The target is bacterial ferritin.

Target sequence: MTLTAEKEYQHIGETAGATDHDFDLVHELTRRLETLWRCDQFIANASGKPELQKFWREIKQQEQQNVKRLKELICDEVKEECF

Starting binder sequence: SEEEEERRRRRRLRRFFIRVIRRVFRRFFREFDYDPNDEDDDALDELFDEIIKLLLEFEDKLEEAIRKGASDEELEKLAEEYLAKIEELLEEYR

All the structures and binding outcomes described here come from computational prediction, and none has been measured.

The first step makes the replacements R14V and R26Q in the binder's first helix, and predicted affinity falls. Binder Arg14 forms salt bridges with target Asp20 and Asp24 and rests against target Phe23, whereas valine keeps only the Phe23 contact. Gln26 preserves the arginine's hydrogen bond to the backbone of target Phe83, so the lost charge pairing at 14 is the likelier cause. The starting design remains the parent sequence, on which each step builds until another design improves on it.

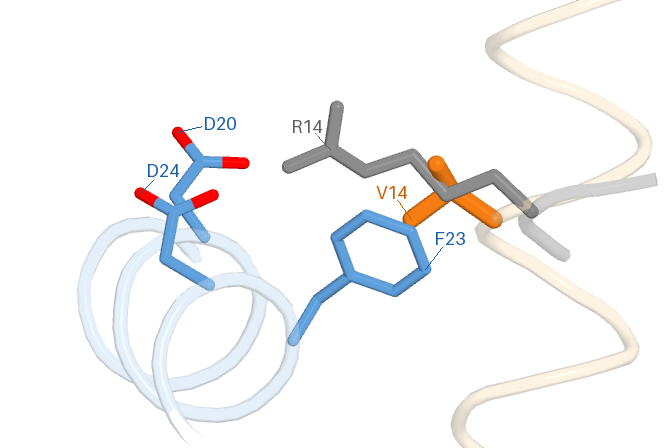
R14V beside target Asp20, Phe23 and Asp24, with the old side chain in gray, the new one in orange and the target's residues in blue. Only one of the repeated predictions is pictured each time, with dashes for its possible hydrogen bonds; a bond that most other predictions lack is treated as absent in the text.

With Y34D and E59T, predicted affinity falls sharply. In the binder's loop, Tyr34 hydrogen-bonds to target Lys71, while Asp34 makes a backbone hydrogen bond to target Lys79 instead. In the second helix, Thr59 keeps neither Glu59's hydrogen bond to target His27 nor its salt bridge with target Arg31. Binder Arg14 and Asp33 also lose salt bridges, which a new one from binder Asp45 apparently cannot offset.

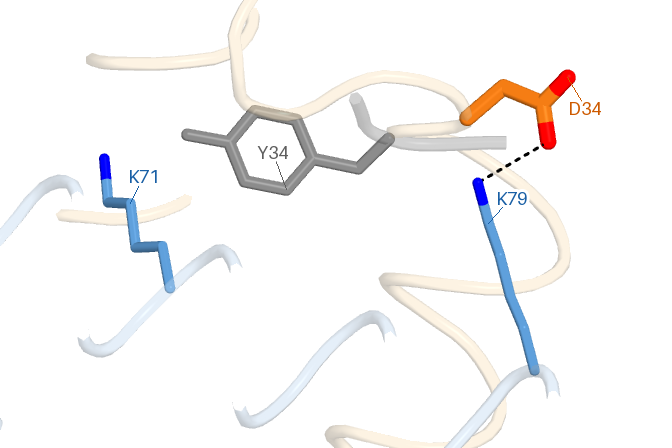
Y34D with target Lys71 and Lys79.

Pairing R14A with R30H produces a large fall in predicted affinity. Alanine still reaches target Phe23 but has no charge to offer the neighboring aspartates. Binder His30 stays against target Val78 without the arginine's hydrogen bond to its backbone, and binder Asp33 parts from target Lys79. Polar losses around either position could be responsible.

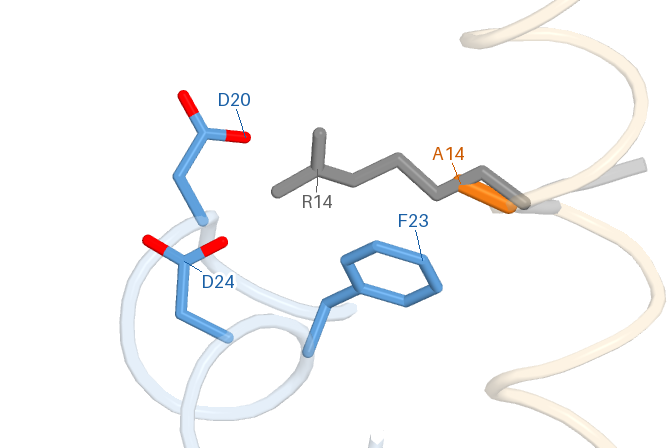
R14A with target Asp20, Phe23 and Asp24.

I52L and E59S together leave predicted affinity about level. Binder Ile52 lies against target Thr30, Leu33 and Trp37, and leucine shifts to Leu29 and Leu33. Binder Ser59 hydrogen-bonds to target His27 and Arg31, giving up the salt bridge but keeping the same partners. Gains and losses elsewhere seem to cancel, and the parent sequence is unchanged.

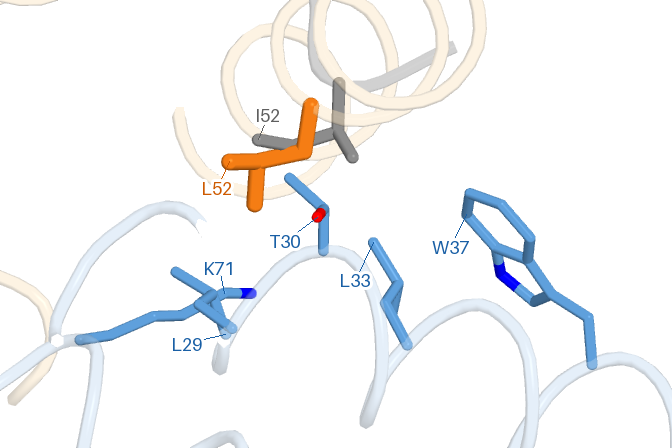
I52L among target Leu29, Thr30, Leu33, Trp37 and Lys71.

The next step combines I52K with K53A, and predicted affinity falls steeply, with the binder no longer placed reliably on the target. Its new contacts therefore cannot be read. In the parent sequence, Ile52 and Lys53 both lean on target Trp37. Putting a charge into this nonpolar patch while shortening the neighboring side chain plausibly disrupts it.

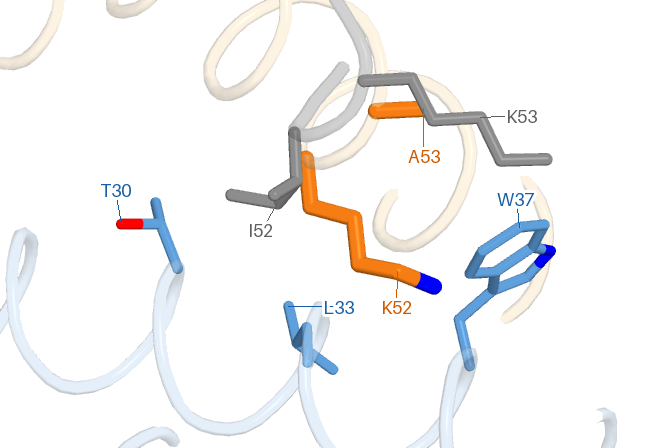
I52K and K53A with target Thr30, Leu33 and Trp37.

Predicted affinity rises with R22H and E80D. In the binder's first helix, Arg22 forms a salt bridge with target Asp22 and touches target Phe83. Histidine hydrogen-bonds to that aspartate and lies against both residues, so its compact ring may fit more snugly. Binder Ile18 also reaches target Thr19, and binder Asn37 gains a hydrogen bond to target Glu72. Position 80, in the third helix, has no lasting target contact before or after, which points to His22 without proving its role. This design becomes the parent sequence.

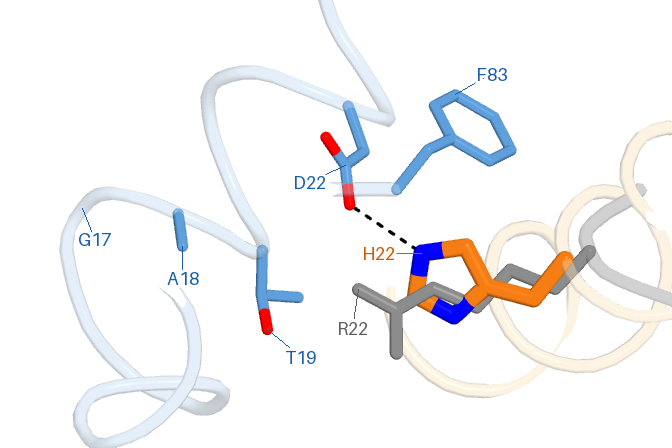
R22H near target Thr19, Asp22 and Phe83.

I52L and E59S are now applied to the new parent sequence, and predicted affinity rises. As before, binder Leu52 settles against target Leu29 and Leu33, and binder Ser59 hydrogen-bonds to target His27 and Arg31. Binder Phe17 extends to target Val26 and His27, binder Tyr34 moves from target Lys71 to Cys75, and binder Arg30 leaves target Val78. The pair's value evidently depends on the surrounding sequence, though the contacts do not clearly show why. Both replacements are carried forward.

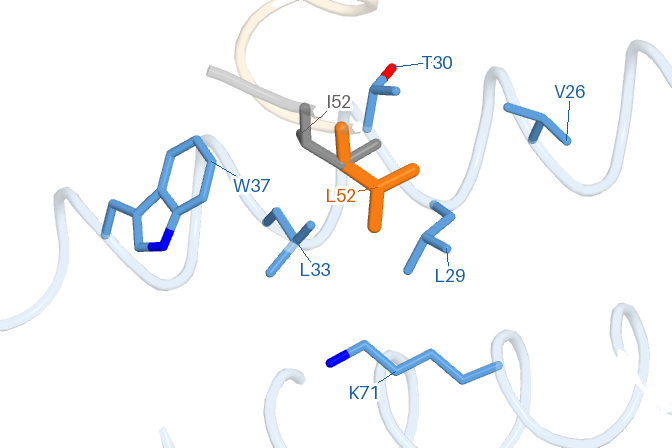
I52L with target Val26, Leu29, Thr30, Leu33, Trp37 and Lys71.

For R14S with F17W, the fall in predicted affinity is large. Binder Ser14 only grazes target Asp20 and Phe23, and the arginine's salt bridges are gone. Binder Trp17 meets target Phe23, Val26 and His27 just as phenylalanine does, so its extra bulk finds no new partner. Binder Asp45 also loses target Lys71. The result fits a need for Arg14, although the tryptophan may add to the cost.

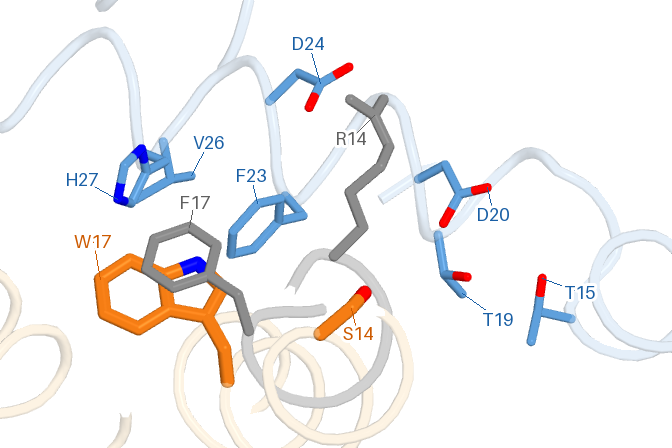
R14S and F17W with target Asp20, Phe23, Asp24, Val26 and His27.

R26F and L52Y introduce aromatic rings, and predicted affinity falls a long way. Binder Phe26 cannot make the arginine's hydrogen bond to the backbone of target Phe83 and scarcely reaches that residue. Binder Tyr52 retains target Leu29 and Leu33 and adds Thr30, but its size may shift the helices, since binder Arg14 separates from target Asp24 and binder Ile21 from target Phe83.

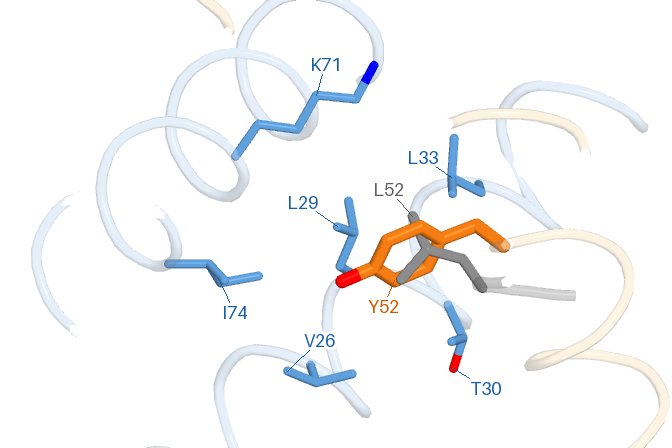
L52Y among target Val26, Leu29, Thr30, Leu33, Lys71 and Ile74.

After Y34W and D49Q, predicted affinity again falls sharply. Binder Trp34 keeps the tyrosine's contact with target Cys75 and adds Lys71. In the second helix, however, neutral Gln49 cannot reproduce Asp49's salt bridge with that lysine, and binder Asp45 loses its bridge to it too. Leaving target Lys71 without these acidic partners is a likely reason.

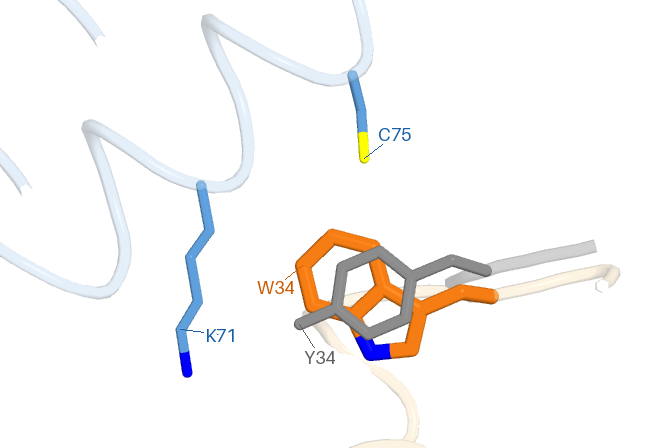
Y34W with target Lys71 and Cys75.

The step with R7V and L55I brings a fall in predicted affinity. Binder position 7 has no stable target contact in either form. Binder Leu55 only brushes target Val26 and Thr30, while isoleucine sits more firmly on Thr30. These local contacts do not explain the result, but binder Asp45 loses target Lys71, and β-branched residues such as valine and isoleucine generally favor helices less than those they replace here.

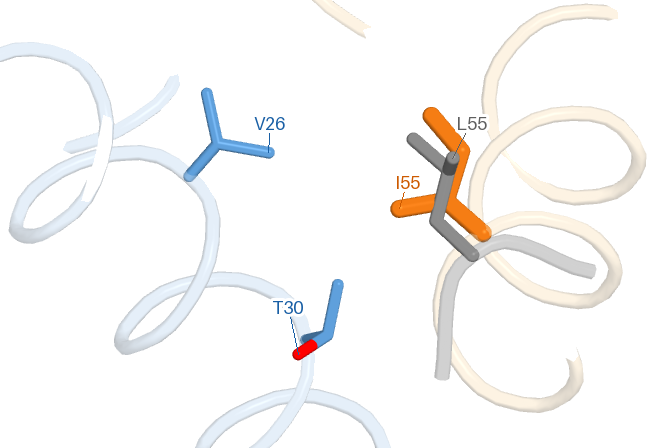
L55I with target Val26 and Thr30.

Predicted affinity holds roughly steady with E5R and F17Y. Binder position 5 stays clear of the target, and binder Tyr17 covers target Phe23, Val26 and His27 as phenylalanine does. The added hydroxyl seems tolerated, although binder Ser59 loses its hydrogen bond to target His27. Neither replacement is kept.

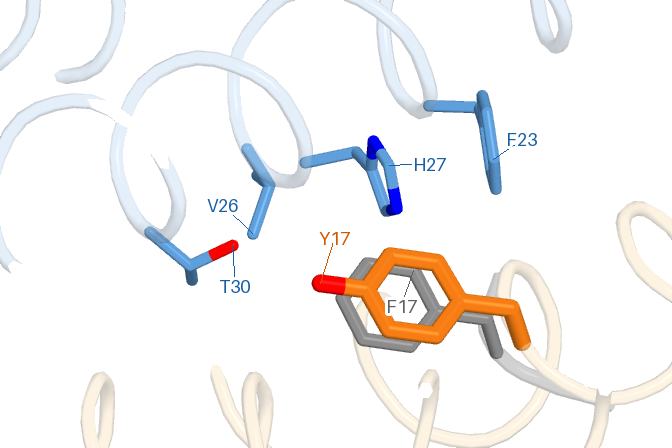
F17Y with target Phe23, Val26, His27 and Thr30.

When R14M is combined with D60A, predicted affinity falls. Binder Met14 is long enough to lie along target Asp20 and Phe23 but forms no salt bridge, and binder Arg10 pairs with target Asp24 instead. In the second helix, Ala60 removes Asp60's unfavorable closeness to target Glu34, but also its salt bridge with target Arg31. Lost charge pairing at either position could account for the fall.

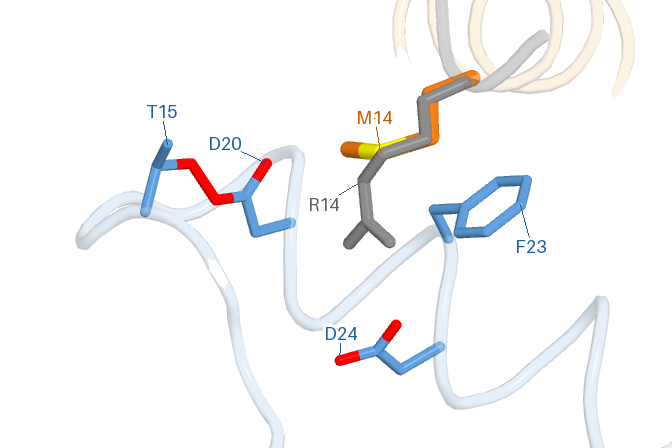
R14M with target Asp20, Phe23 and Asp24.

D45Y and L56I, both in the binder's second helix, cause predicted affinity to fall. Tyr45 makes no lasting target contact, whereas Asp45 pairs with target Lys71. Binder Leu56 lies across target Thr30, Arg31 and Glu34, and isoleucine trades Arg31 for Leu33 and Trp37. Since position 56 stays well engaged, the missing salt bridge is the more obvious suspect.

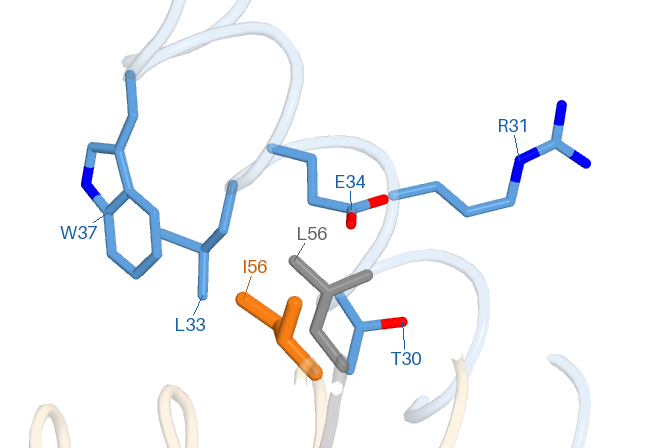
L56I with target Thr30, Arg31, Leu33, Glu34 and Trp37.

With I18N and K53R, predicted affinity is essentially unchanged. Binder Asn18 keeps the isoleucine's contact with target Phe23 but not with Thr19, and binder Arg53 rests on target Trp37 as lysine does. Binder Arg14 loses target Asp24 while keeping Asp20, suggesting that its full pairing is not always needed. The parent sequence stays as it is.

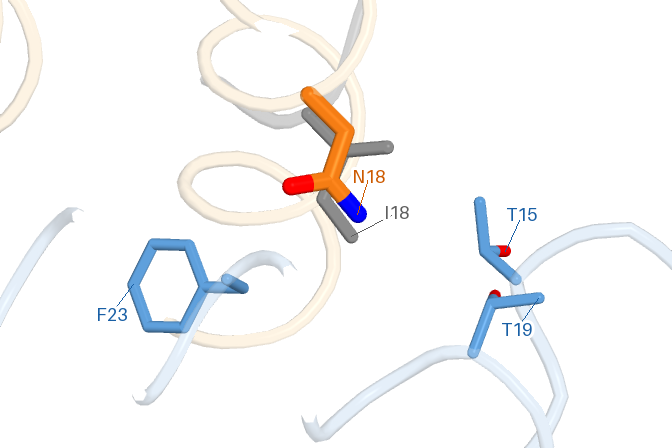
I18N with target Thr15, Thr19 and Phe23.

R10D and F25L, both in the binder's first helix, give a rise in predicted affinity. Position 10 has no stable target contact as either residue. Binder Phe25 spans target Val26, Ile74 and Phe83, while the smaller leucine touches only Val26. Binder Leu13 now meets target Phe23, and binder Arg26 lies against target Phe83. The helix may seat better without the ring, or Asp10 may ease repulsion within this arginine-rich stretch; the step cannot separate the two. This design becomes the parent sequence.

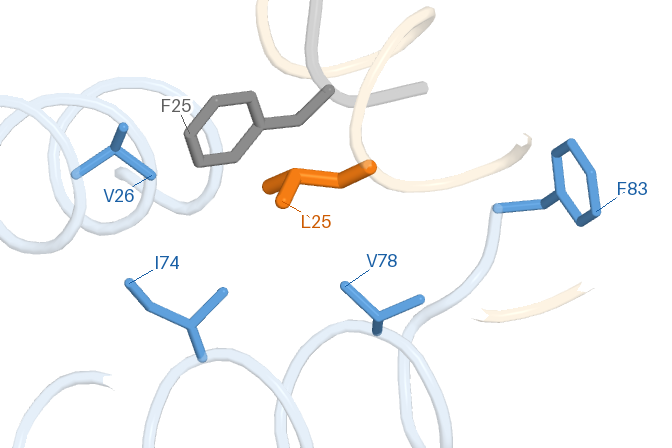
F25L with target Val26, Ile74, Val78 and Phe83.

L13H and E64A make little difference to predicted affinity. Binder Leu13 rests on target Phe23, whereas histidine only skims Phe23 and His27, and binder position 64 has no lasting contact either way. The leucine's contact thus appears peripheral, and neither replacement is adopted.

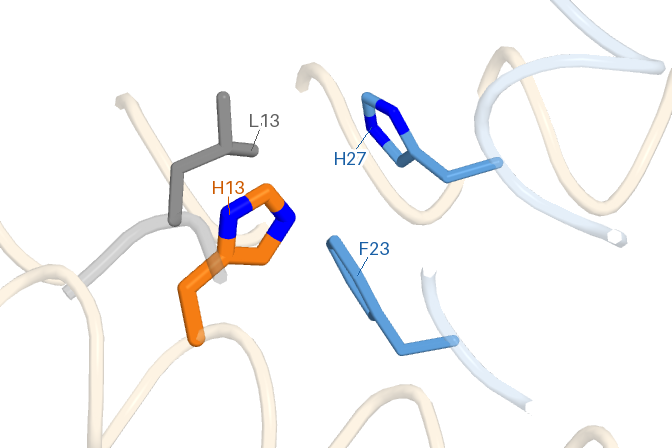
L13H with target Phe23 and His27.

A step with I18L and L56N leaves predicted affinity about where it was. Binder Leu18 keeps target Thr19 and Phe23 and adds Asp22. Binder Asn56 hydrogen-bonds to target Thr30, Arg31 and Glu34, the same residues that Leu56 lies against. On this polar surface, hydrogen bonds can apparently stand in for nonpolar contact, and the parent sequence is retained.

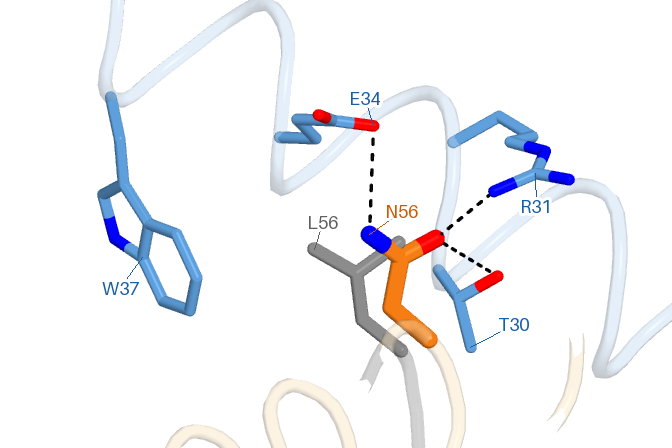
L56N with target Thr30, Arg31, Glu34 and Trp37.

The best design overall carries R10D, R22H, F25L, I52L, E59S and E80D. Its predicted affinity is far higher than that of the start, and its interface is modelled with confidence.

Final binder sequence: SEEEEERRRDRRLRRFFIRVIHRVLRRFFREFDYDPNDEDDDALDELFDEILKLLLEFSDKLEEAIRKGASDEELEKLADEYLAKIEELLEEYR

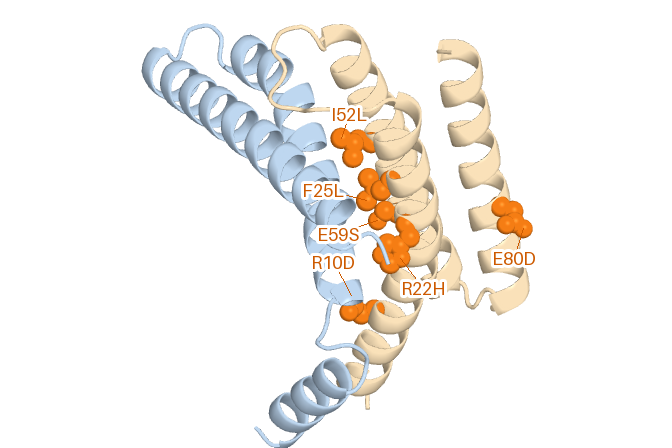
The whole final complex, with the target in pale blue, the binder in pale orange and the side chains that differ from the start as orange spheres.

Against this ferritin, the predictions favor nonpolar contacts bordered by matched charges, with the caveat that every replacement was tried as part of a pair. On the binder's first helix, they favor Arg14 facing target Asp20 and Asp24, phenylalanine or tyrosine at 17 over target Phe23 and Val26, His22 at target Asp22, and Leu25 on target Val26. Binder Arg26 covers target Phe83, while binder Phe29 and Pro36, never varied, sit around target Cys75.

On the second helix, they favor Asp45 and Asp49 for target Lys71, Leu52 for target Leu29 and Leu33, and lysine or arginine at 53 along target Trp37. Binder Ser59 and Asp60 supply polar partners for target Arg31. Binder positions 13, 18 and 56 appear to accept polar as well as nonpolar side chains.

The predictions argue against neutralizing binder Arg14, Asp45 or Asp49 and against lysine or tyrosine at 52. Tryptophan at 17 or 34 and phenylalanine at 26 also appear only in designs whose predicted affinity falls sharply.